A nanobody interface with a HicB-like antitoxin

The site posed a problem of mixed chemistry: acidic side chains, which are costly to bury without polar partners, lay beside aromatic and aliphatic groups that favor close packing. The target was a HicB-like antitoxin domain-containing protein from Bacteroidota, and the binder a 113-residue nanobody. Nothing was measured in the laboratory; all structures and outcomes were computed.

Target sequence: MSKVVDSRNSVILEKTDEGYSAYLPDLPGCISTGRTIAEIKSNIKDAIDFHIEGMRIENMPIPGKFDREFDLSFKMDVASLFEWFSGILTKSGVSRLTGMNQSLISQYVSGSKSPSGKQTKRIERALHNLGQELLEIEL

Starting nanobody: EVQLVESGGGVVQPGGSLRLSCVASRITIRSRIMAWYRQTPGNQRDWLATISLRGNTHYADSVKGRFTVSRDNAKNTVYLQMNSLRPEDTALYYCRDEDNGYWGQGTLVTVSS

A model of the two together, with the target as the first chain:
């Protein structure tokens, strides 16, 4: 099998009314919540450790990528991402940042179309670039 | 207190289909990650399927392609559509609220000729 190597374990983040929910497709039953992205990243690491320890106590098989030190990759679906931005960035603003037309952005927000891996990367890259520019600002 | 009530179990022939329901009370499932598990005598409960609050679904390899989890937040209900049933699918089926760790009482599925 040929693949692009990603050594990190995926954590899926979803927006809730009070913050975020996190779960791992590869570790069923391991979930956490948090009010901010920083908080949920910390909480899910603790939840994984607790979950794995519980599995060891019960003599359950541990998935191989969790029975040693592991890194996490935090992913958020596009709908959750736009809900996170609600009130901060408009669809036209996202269109200008990503270079995608506004109609396509609207379809992603509504769920009538799902972005490809390439389109997801374009959105991510644009937002990372904006974040880096903002970090350079002092007032 | 929170209750999860499963229903829809029964006796079915191999190759048949069943649809299980899990109705929640005193919580709304809208903000919850929900899951289905099953248990045979003398064994631990096996995870089968997860549905996130946004509707993203994940399945154990043993049921992928045959089982479909869905949710109807307006009815506060989670479903498990089970197709192409096999004798090894015979088990007590549980719904679980993953956020709280609460379990339902289970509904029995028997696949037998």
């Amino acid at each position: 099998m040929s693949k692009v190597v990603d050594s990190r374990n995926s954590v899926i983040l979803e927006k809730t009314d009070e913050g975020y929910s996190a779960y791992l497709p590869d570790l069923p039953g391991c979930i956490s919540t948090g009010r901010t992205i920083a908080e949920i990243k910390s909480n899910i690491k603790d939840a994984i450790d607790f979950h794995i320890e519980g599995m060891r106590i019960e003599n359950m098989p541990i998935p191989g990528k969790f029975d040693r030190e592991f890194d996490l990759s935090f992913k958020m679906d596009v709908a959750s991402l736009f809900e996170w931005f609600s009130g901060i960035l408009t669809k036209s603003g996202v269109s200008r940042l990503t270079g995608m037309n506004q109609s396509l952005i609207s379809q992603y927000v509504s769920g009538s179309k799902s972005p490809s891996g390439k389109q997801t990367k374009r959105i991510e890259r644009a937002l990372h670039n904006l974040g880096q520019e903002l970090l350079e600002i002092e007032l | 207190e929170v209750q999860l009530v499963e229903s829809g179990g029964g006796v079915v022939q191999p190759g048949g289909s069943l649809r299980l329901s899990c109705v929640a009370s005193r919580i709304t499932i809208r903000s919850r990650i929900m899951a289905w598990y099953r248990q045979t005598p003398g064994n631990q409960r096996d995870w089968l399927a997860t549905i996130s609050l946004r509707g993203n679904t994940h399945y154990a390899d043993s049921v992928k392609g045959r089982f479909t989890v869905s949710r109807d937040n307006a009815k506060n209900t989670v479903y498990l559509q089970m197709n192409s049933l096999r004798p090894e699918d015979t088990a007590l089926y549980y719904c679980r609220d993953e956020d709280n760790g609460y379990w339902g009482q289970g509904t029995l599925v028997t696949v037998s000729s």

Numbering is sequential along each chain rather than by an antibody scheme. All mutations were in the binder, each variant being made from and compared with the best design so far, the parent.

Initially, the binder's CDR2 residues Ser52, Leu53, Arg54 and Asn56 hydrogen-bonded to Glu14 on a target strand, and Arg54 also reached the target's helical Ser80 and Glu83. The binder's Ile33, Trp47, His58 and Asp99 lay against a patch formed by the target's Tyr23, Pro25, Pro28 and Ile31.

(1) For variant Ile33Met/Ser52Tyr/Asn56Met/Glu98Tyr, predicted affinity was far lower than the parent's. No reliable complex emerged. Ser52 and Asn56 had hydrogen-bonded to the target's Glu14, and CDR1 Ile33 had rested on its Tyr23 and Ile31, whereas CDR3 Glu98 only grazed the surface. Bulkier replacements may have deprived the carboxylate of partners, although no single mutation could be blamed.

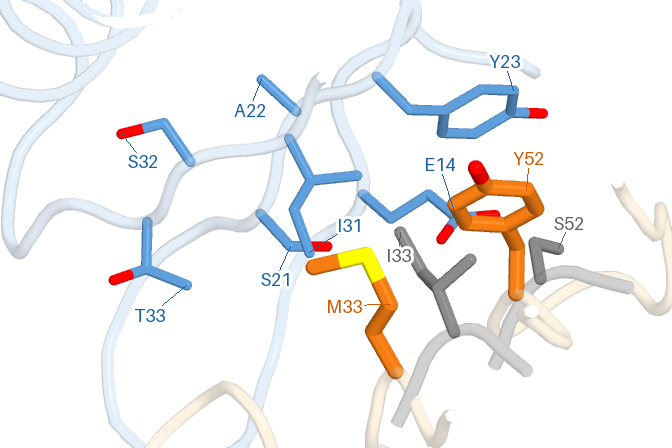
Ile33Met and Ser52Tyr near target Glu14, Tyr23 and Ile31, with old side chains gray, new ones orange and target residues blue. Only one of the repeated predictions is pictured each time, with dashes for its possible hydrogen bonds; only those that persist from model to model count as bonds in the text.

(2) The Asp99His mutation was predicted to boost affinity, and this variant became the parent. Both side chains lay against the target's Ile31, so the contacts alone did not explain the gain. A largely neutral imidazole may be easier to place beside a hydrocarbon than a charged carboxylate.

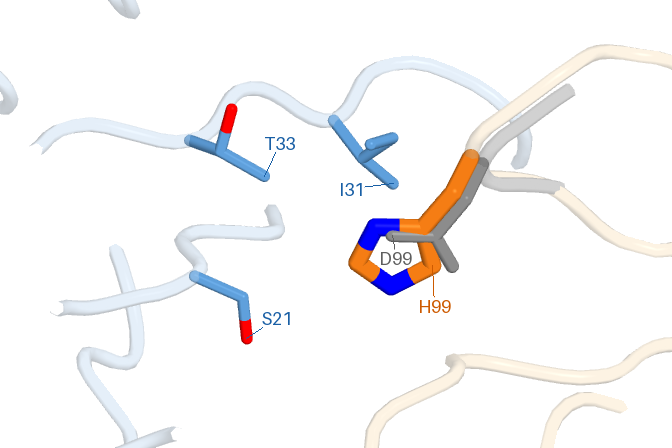
Asp99His with target Ser21, Ile31 and Thr33.

(3) Per the model, Arg54Ser/His99Asn probably lowered affinity. Ser54 kept the backbone hydrogen bond to the target's Glu14 and made further bonds to Glu14 and Asp77, but the salt bridge to Glu83 and packing on Ser80 disappeared. The binder's Asn56 also released Glu14, while Asn99 still met the target's Ile31. The new hydrogen bonds apparently did not repay these losses.

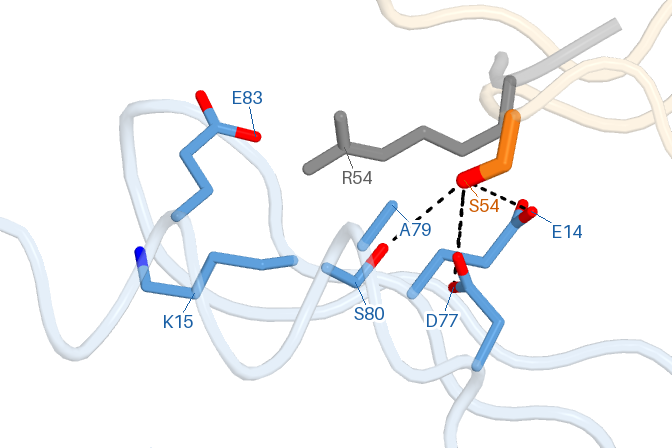
Arg54Ser among target Glu14, Asp77, Ser80 and Glu83.

(4) Ser31Pro/Ser52Arg gave what was expected to be a far poorer binder than the parent, with no dependable placement on the target. CDR1 Ser31 had made no steady contact, but Ser52 had fitted against the target's Glu14 and Tyr23. Arginine may have been too long there despite its complementary charge, or proline may have distorted CDR1.

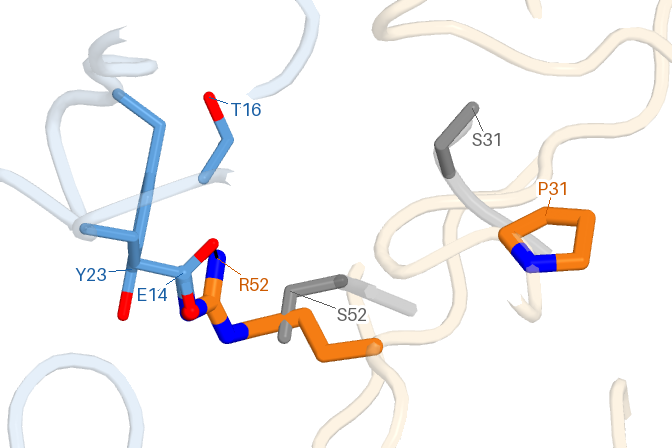
Ser52Arg and Ser31Pro near target Glu14, Thr16 and Tyr23.

(5) Variant Ile33Asp/Ser52Trp/Leu53Tyr/Arg54Thr had far lower computed affinity than the parent. Its position on the target was unresolved. It put a charge where Ile33 had made hydrophobic contact, brought two large rings to the segment holding the target's Glu14, and removed the cation paired with Glu83. Any of these could have contributed.

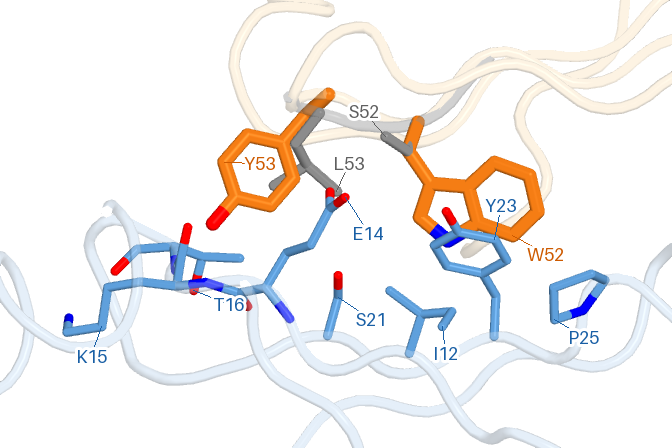
Leu53Tyr and Ser52Trp, laid onto the earlier design's pose, near target Glu14, Thr16 and Tyr23.

(6) The Leu53Arg mutation compromised predicted affinity. The backbone bond to the target's Glu14 survived, but packing shifted from Glu14 to Thr16, and the binder's Arg54 newly touched target Ala79. Arg53 formed no salt bridge, suggesting that its charge approached the interface without compensation.

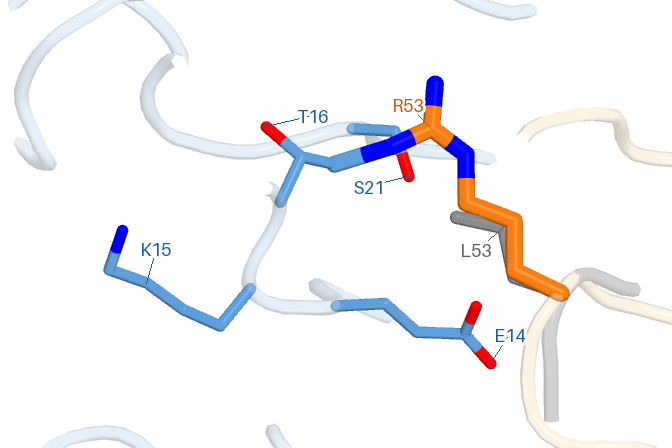
Leu53Arg beside target Glu14, Lys15 and Thr16.

(7) According to the model, Ile33Leu/Leu53Ala/Arg54Gln/His58Phe probably lowered affinity greatly. Leu33 retained the target's Tyr23 but lost its Ile31, Ala53 no longer packed on Glu14, and neutral Gln54 gave up Ser80 and Glu83. Phe58 still covered the target's Tyr23 and Pro25, but could not hydrogen-bond to the tyrosine as histidine had. The backbone bonds to Glu14 persisted and seemed insufficient to offset these combined losses.

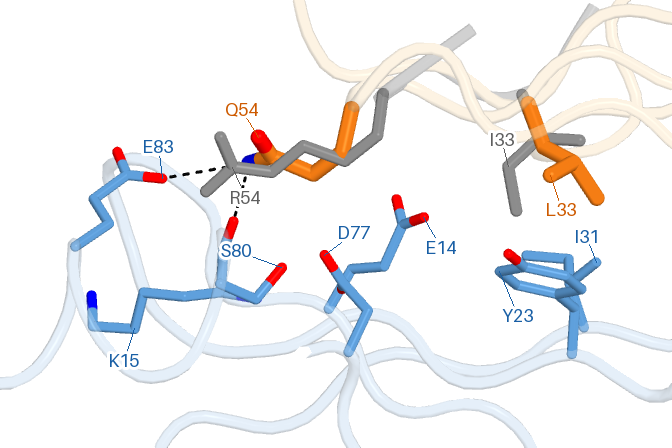
Arg54Gln and Ile33Leu with target Glu14, Tyr23, Ile31 and Glu83.

(8) Ser52Asn/Arg54Met was predicted to make a far poorer binder than the parent, and yielded no trustworthy complex. Methionine preserved much of arginine's length but not the charge that had engaged the target's Glu83. Asparagine, although polar, may not have reproduced serine's compact fit against target Glu14 and Tyr23.

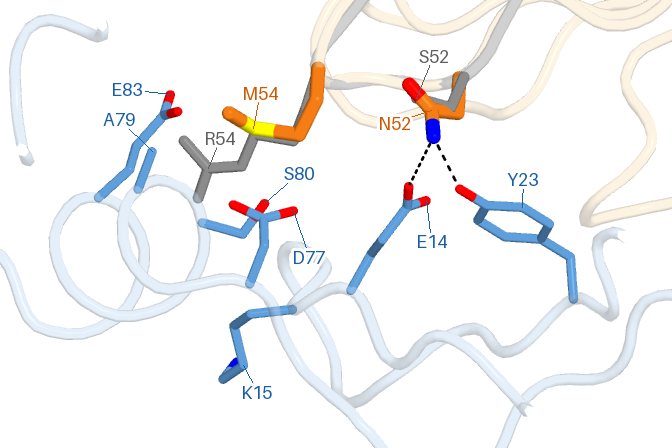
Arg54Met and Ser52Asn near target Glu14, Tyr23 and Glu83.

(9) For variant Leu53Ile, predicted affinity was similar to that of the parent, which was retained. Ile53 lost leucine's packing on the target's Glu14 but kept the backbone hydrogen bond, suggesting that this particular side-chain contact was dispensable.

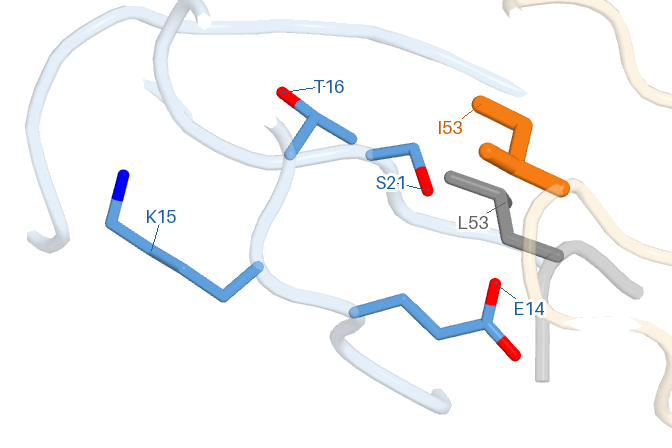
Leu53Ile beside target Glu14 and Thr16.

(10) The Ser31Asp/His99Asn mutations spared computed affinity, and the parent was kept. Unlike serine, Asp31 packed on the target's Thr16, but it also approached the like charge of target Asp17, and these effects may have cancelled. Asn99 maintained histidine's contact with the target's Ile31.

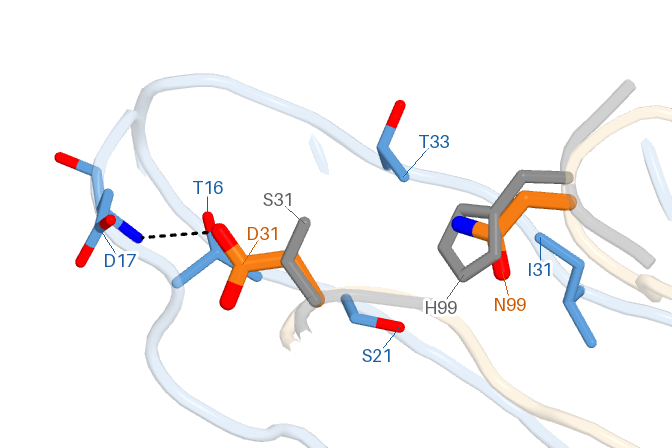
His99Asn and Ser31Asp with target Thr16, Asp17, Ser21 and Ile31.

(11) Per the model, Leu53Ile/His99Asn probably did not alter affinity, and neither mutation was adopted. Ile53 kept its backbone bond to the target's Glu14 while packing on Thr16 instead, and Asn99 again met target Ile31. Since Leu53Ile alone was neutral, asparagine appeared tolerated at 99, pointing to Arg54Ser as the likelier liability in variant 3.

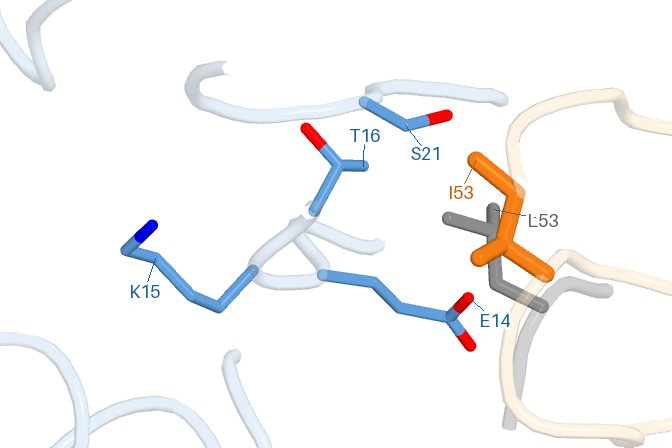
Leu53Ile with target Glu14, Lys15, Thr16 and Ser21.

(12) Ser31Leu/His58Arg likely gave a far poorer binder in the prediction, which found no convincing arrangement of the chains. Ser31 had lacked a steady partner, whereas CDR2 His58 had hydrogen-bonded to the target's Tyr23 and packed on Tyr23 and Pro25. A flexible cation may substitute badly for that compact ring, although leucine's effect was not separated.

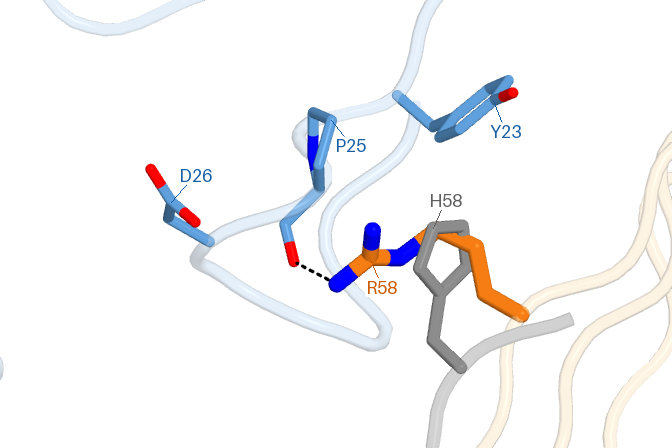
His58Arg near target Tyr23, Pro25 and Asp26.

(13) Variant His99Met had lower predicted affinity than the parent. Histidine had packed on the target's Ile31, but methionine merely brushed Ser21, Ile31 and Thr33. Hydrophobicity alone thus seemed insufficient; the shorter, planar groups of histidine and asparagine may fit this partly polar strand surface better.

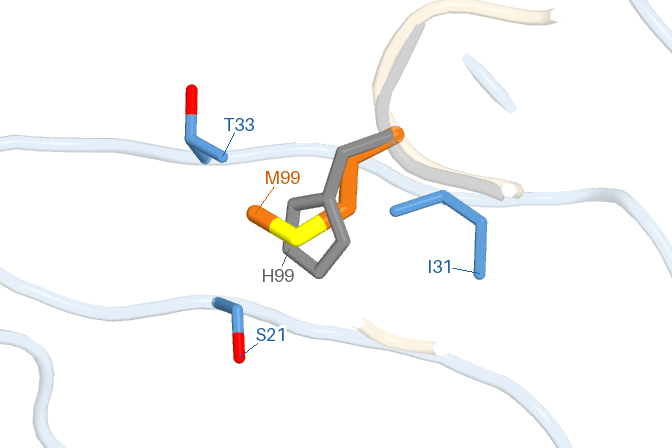
His99Met with target Ser21, Ile31 and Thr33.

(14) The Leu53Val/Arg54Lys mutations boosted modelled affinity and were carried forward in a new parent. Both residues kept their backbone bonds to the target's Glu14. Val53 packed on Thr16 rather than Glu14, while Lys54 preserved the Glu83 salt bridge and Glu14 packing, exchanging Ser80 for Asp77. Lysine may sit better among these acidic target residues, but the gain belonged to the pair.

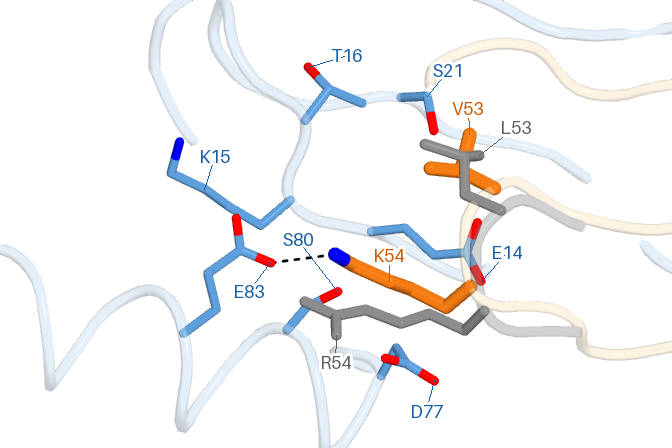
Arg54Lys and Leu53Val with target Glu14, Thr16, Asp77 and Glu83.

(15) By the model's estimate, His58Arg/Glu98Gln probably reduced affinity sharply. No credible complex was obtained. In the parent, Glu98 had packed on the target's Ile31, and His58 on its Tyr23 and Pro25. The resemblance to variant 12 implicated Arg58, although that mutation was never tested alone.

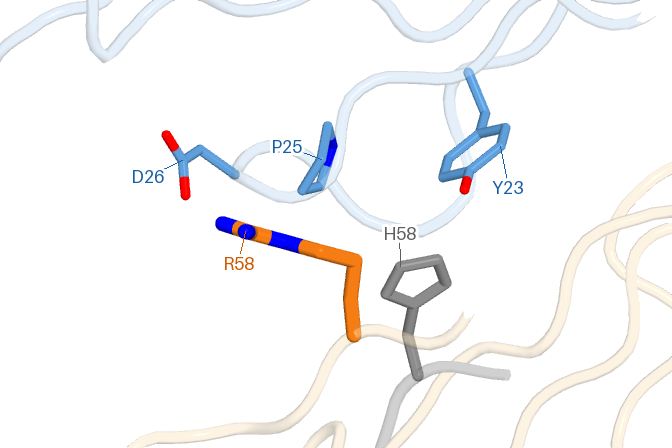
His58Arg beside target Tyr23 and Pro25.

(16) Lys54Thr/Glu98Gln was expected to be a far poorer binder than the parent, and its placement was again uncertain. Short, neutral threonine could not replace lysine's salt bridge to the target's Glu83. However, Glu98Gln, which removed a charge beside target Ile31, was shared with the preceding variant and may also have contributed.

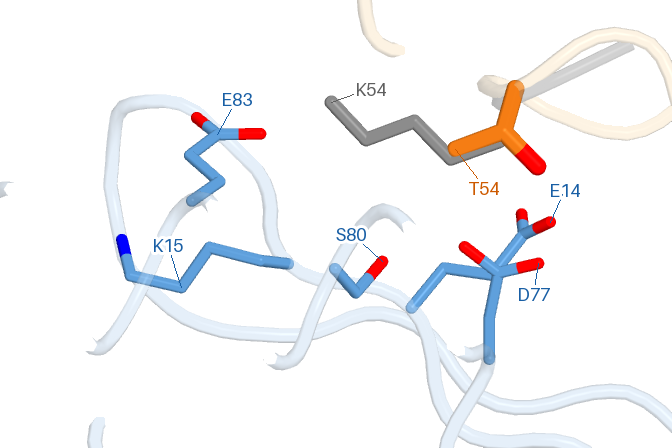
Lys54Thr, laid onto the earlier design's pose, near target Glu14, Asp77 and Glu83.

(17) For variant Arg30His/Ser31Asp/Arg32His/Glu98Asp, predicted affinity was higher than the parent's, and all four mutations were kept. In CDR1, His30 replaced arginine's salt bridge to the target's Asp17 with a hydrogen bond. Where serine had made only glancing contact, Asp31 packed on target Thr16 and hydrogen-bonded to the Asp17 backbone, despite the nearby like charge. Neither residue at 32 made steady contact. Asp98 stayed on the target's Ile31, and the binder's His99 gained a hydrogen bond to target Ser21. The added bonds may explain the gain, but no mutation was isolated.

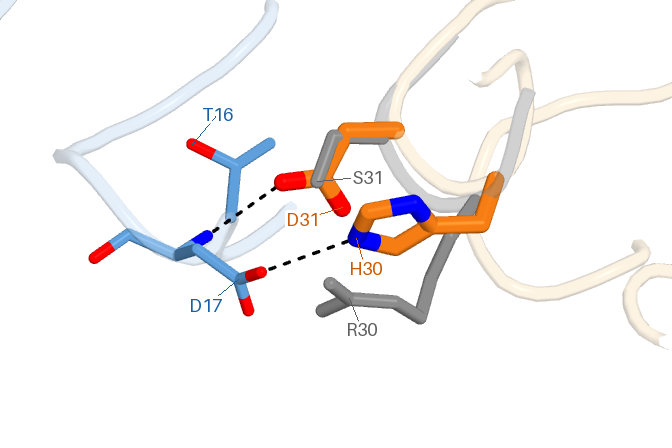
Ser31Asp and Arg30His with target Thr16 and Asp17.

Variant 17 was the best design overall, with a confidently modelled interface and far higher predicted affinity than the start. It carried Arg30His/Ser31Asp/Arg32His/Leu53Val/Arg54Lys/Glu98Asp/Asp99His.

Final nanobody: EVQLVESGGGVVQPGGSLRLSCVASRITIHDHIMAWYRQTPGNQRDWLATISVKGNTHYADSVKGRFTVSRDNAKNTVYLQMNSLRPEDTALYYCRDDHNGYWGQGTLVTVSS

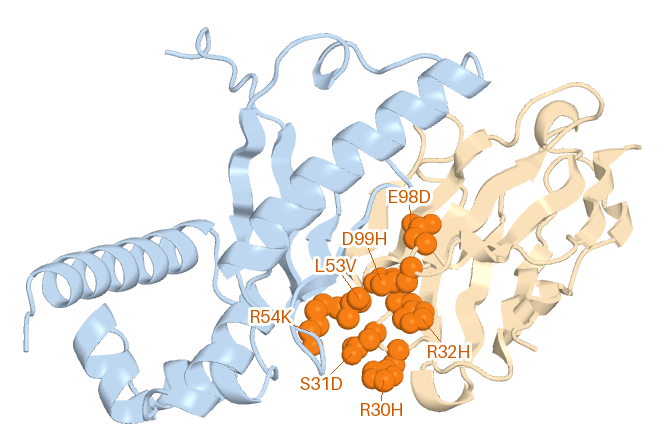
The final complex, with the target pale blue, the binder pale orange and side chains differing from the start as orange spheres.

The predictions favored a CDR2 that surrounded the target's Glu14 with hydrogen bonds, from a small serine at 52, asparagine at 56 and the backbone at 53 and 54. They preferred an aliphatic side chain at 53 and a long cation at 54 to reach target Glu83, with valine and lysine the best pair tried. The target's Tyr23, Pro25, Pro28 and Ile31 remained covered by the binder's Ile33, His58 and untested framework Trp47. In CDR3, histidine was favored at 99, with asparagine apparently tolerated, beside an acidic residue at 98. In CDR1, His30 and Asp31 suited the target's Thr16–Asp17 loop as part of a combined change.

The clearest choices to avoid were arginine at binder position 53 and methionine or aspartate at 99. The predictions also disfavored every variant that enlarged residue 52, removed the charge at 54 or 98, or replaced Ile33 or His58, although those mutations were only ever tested alongside others.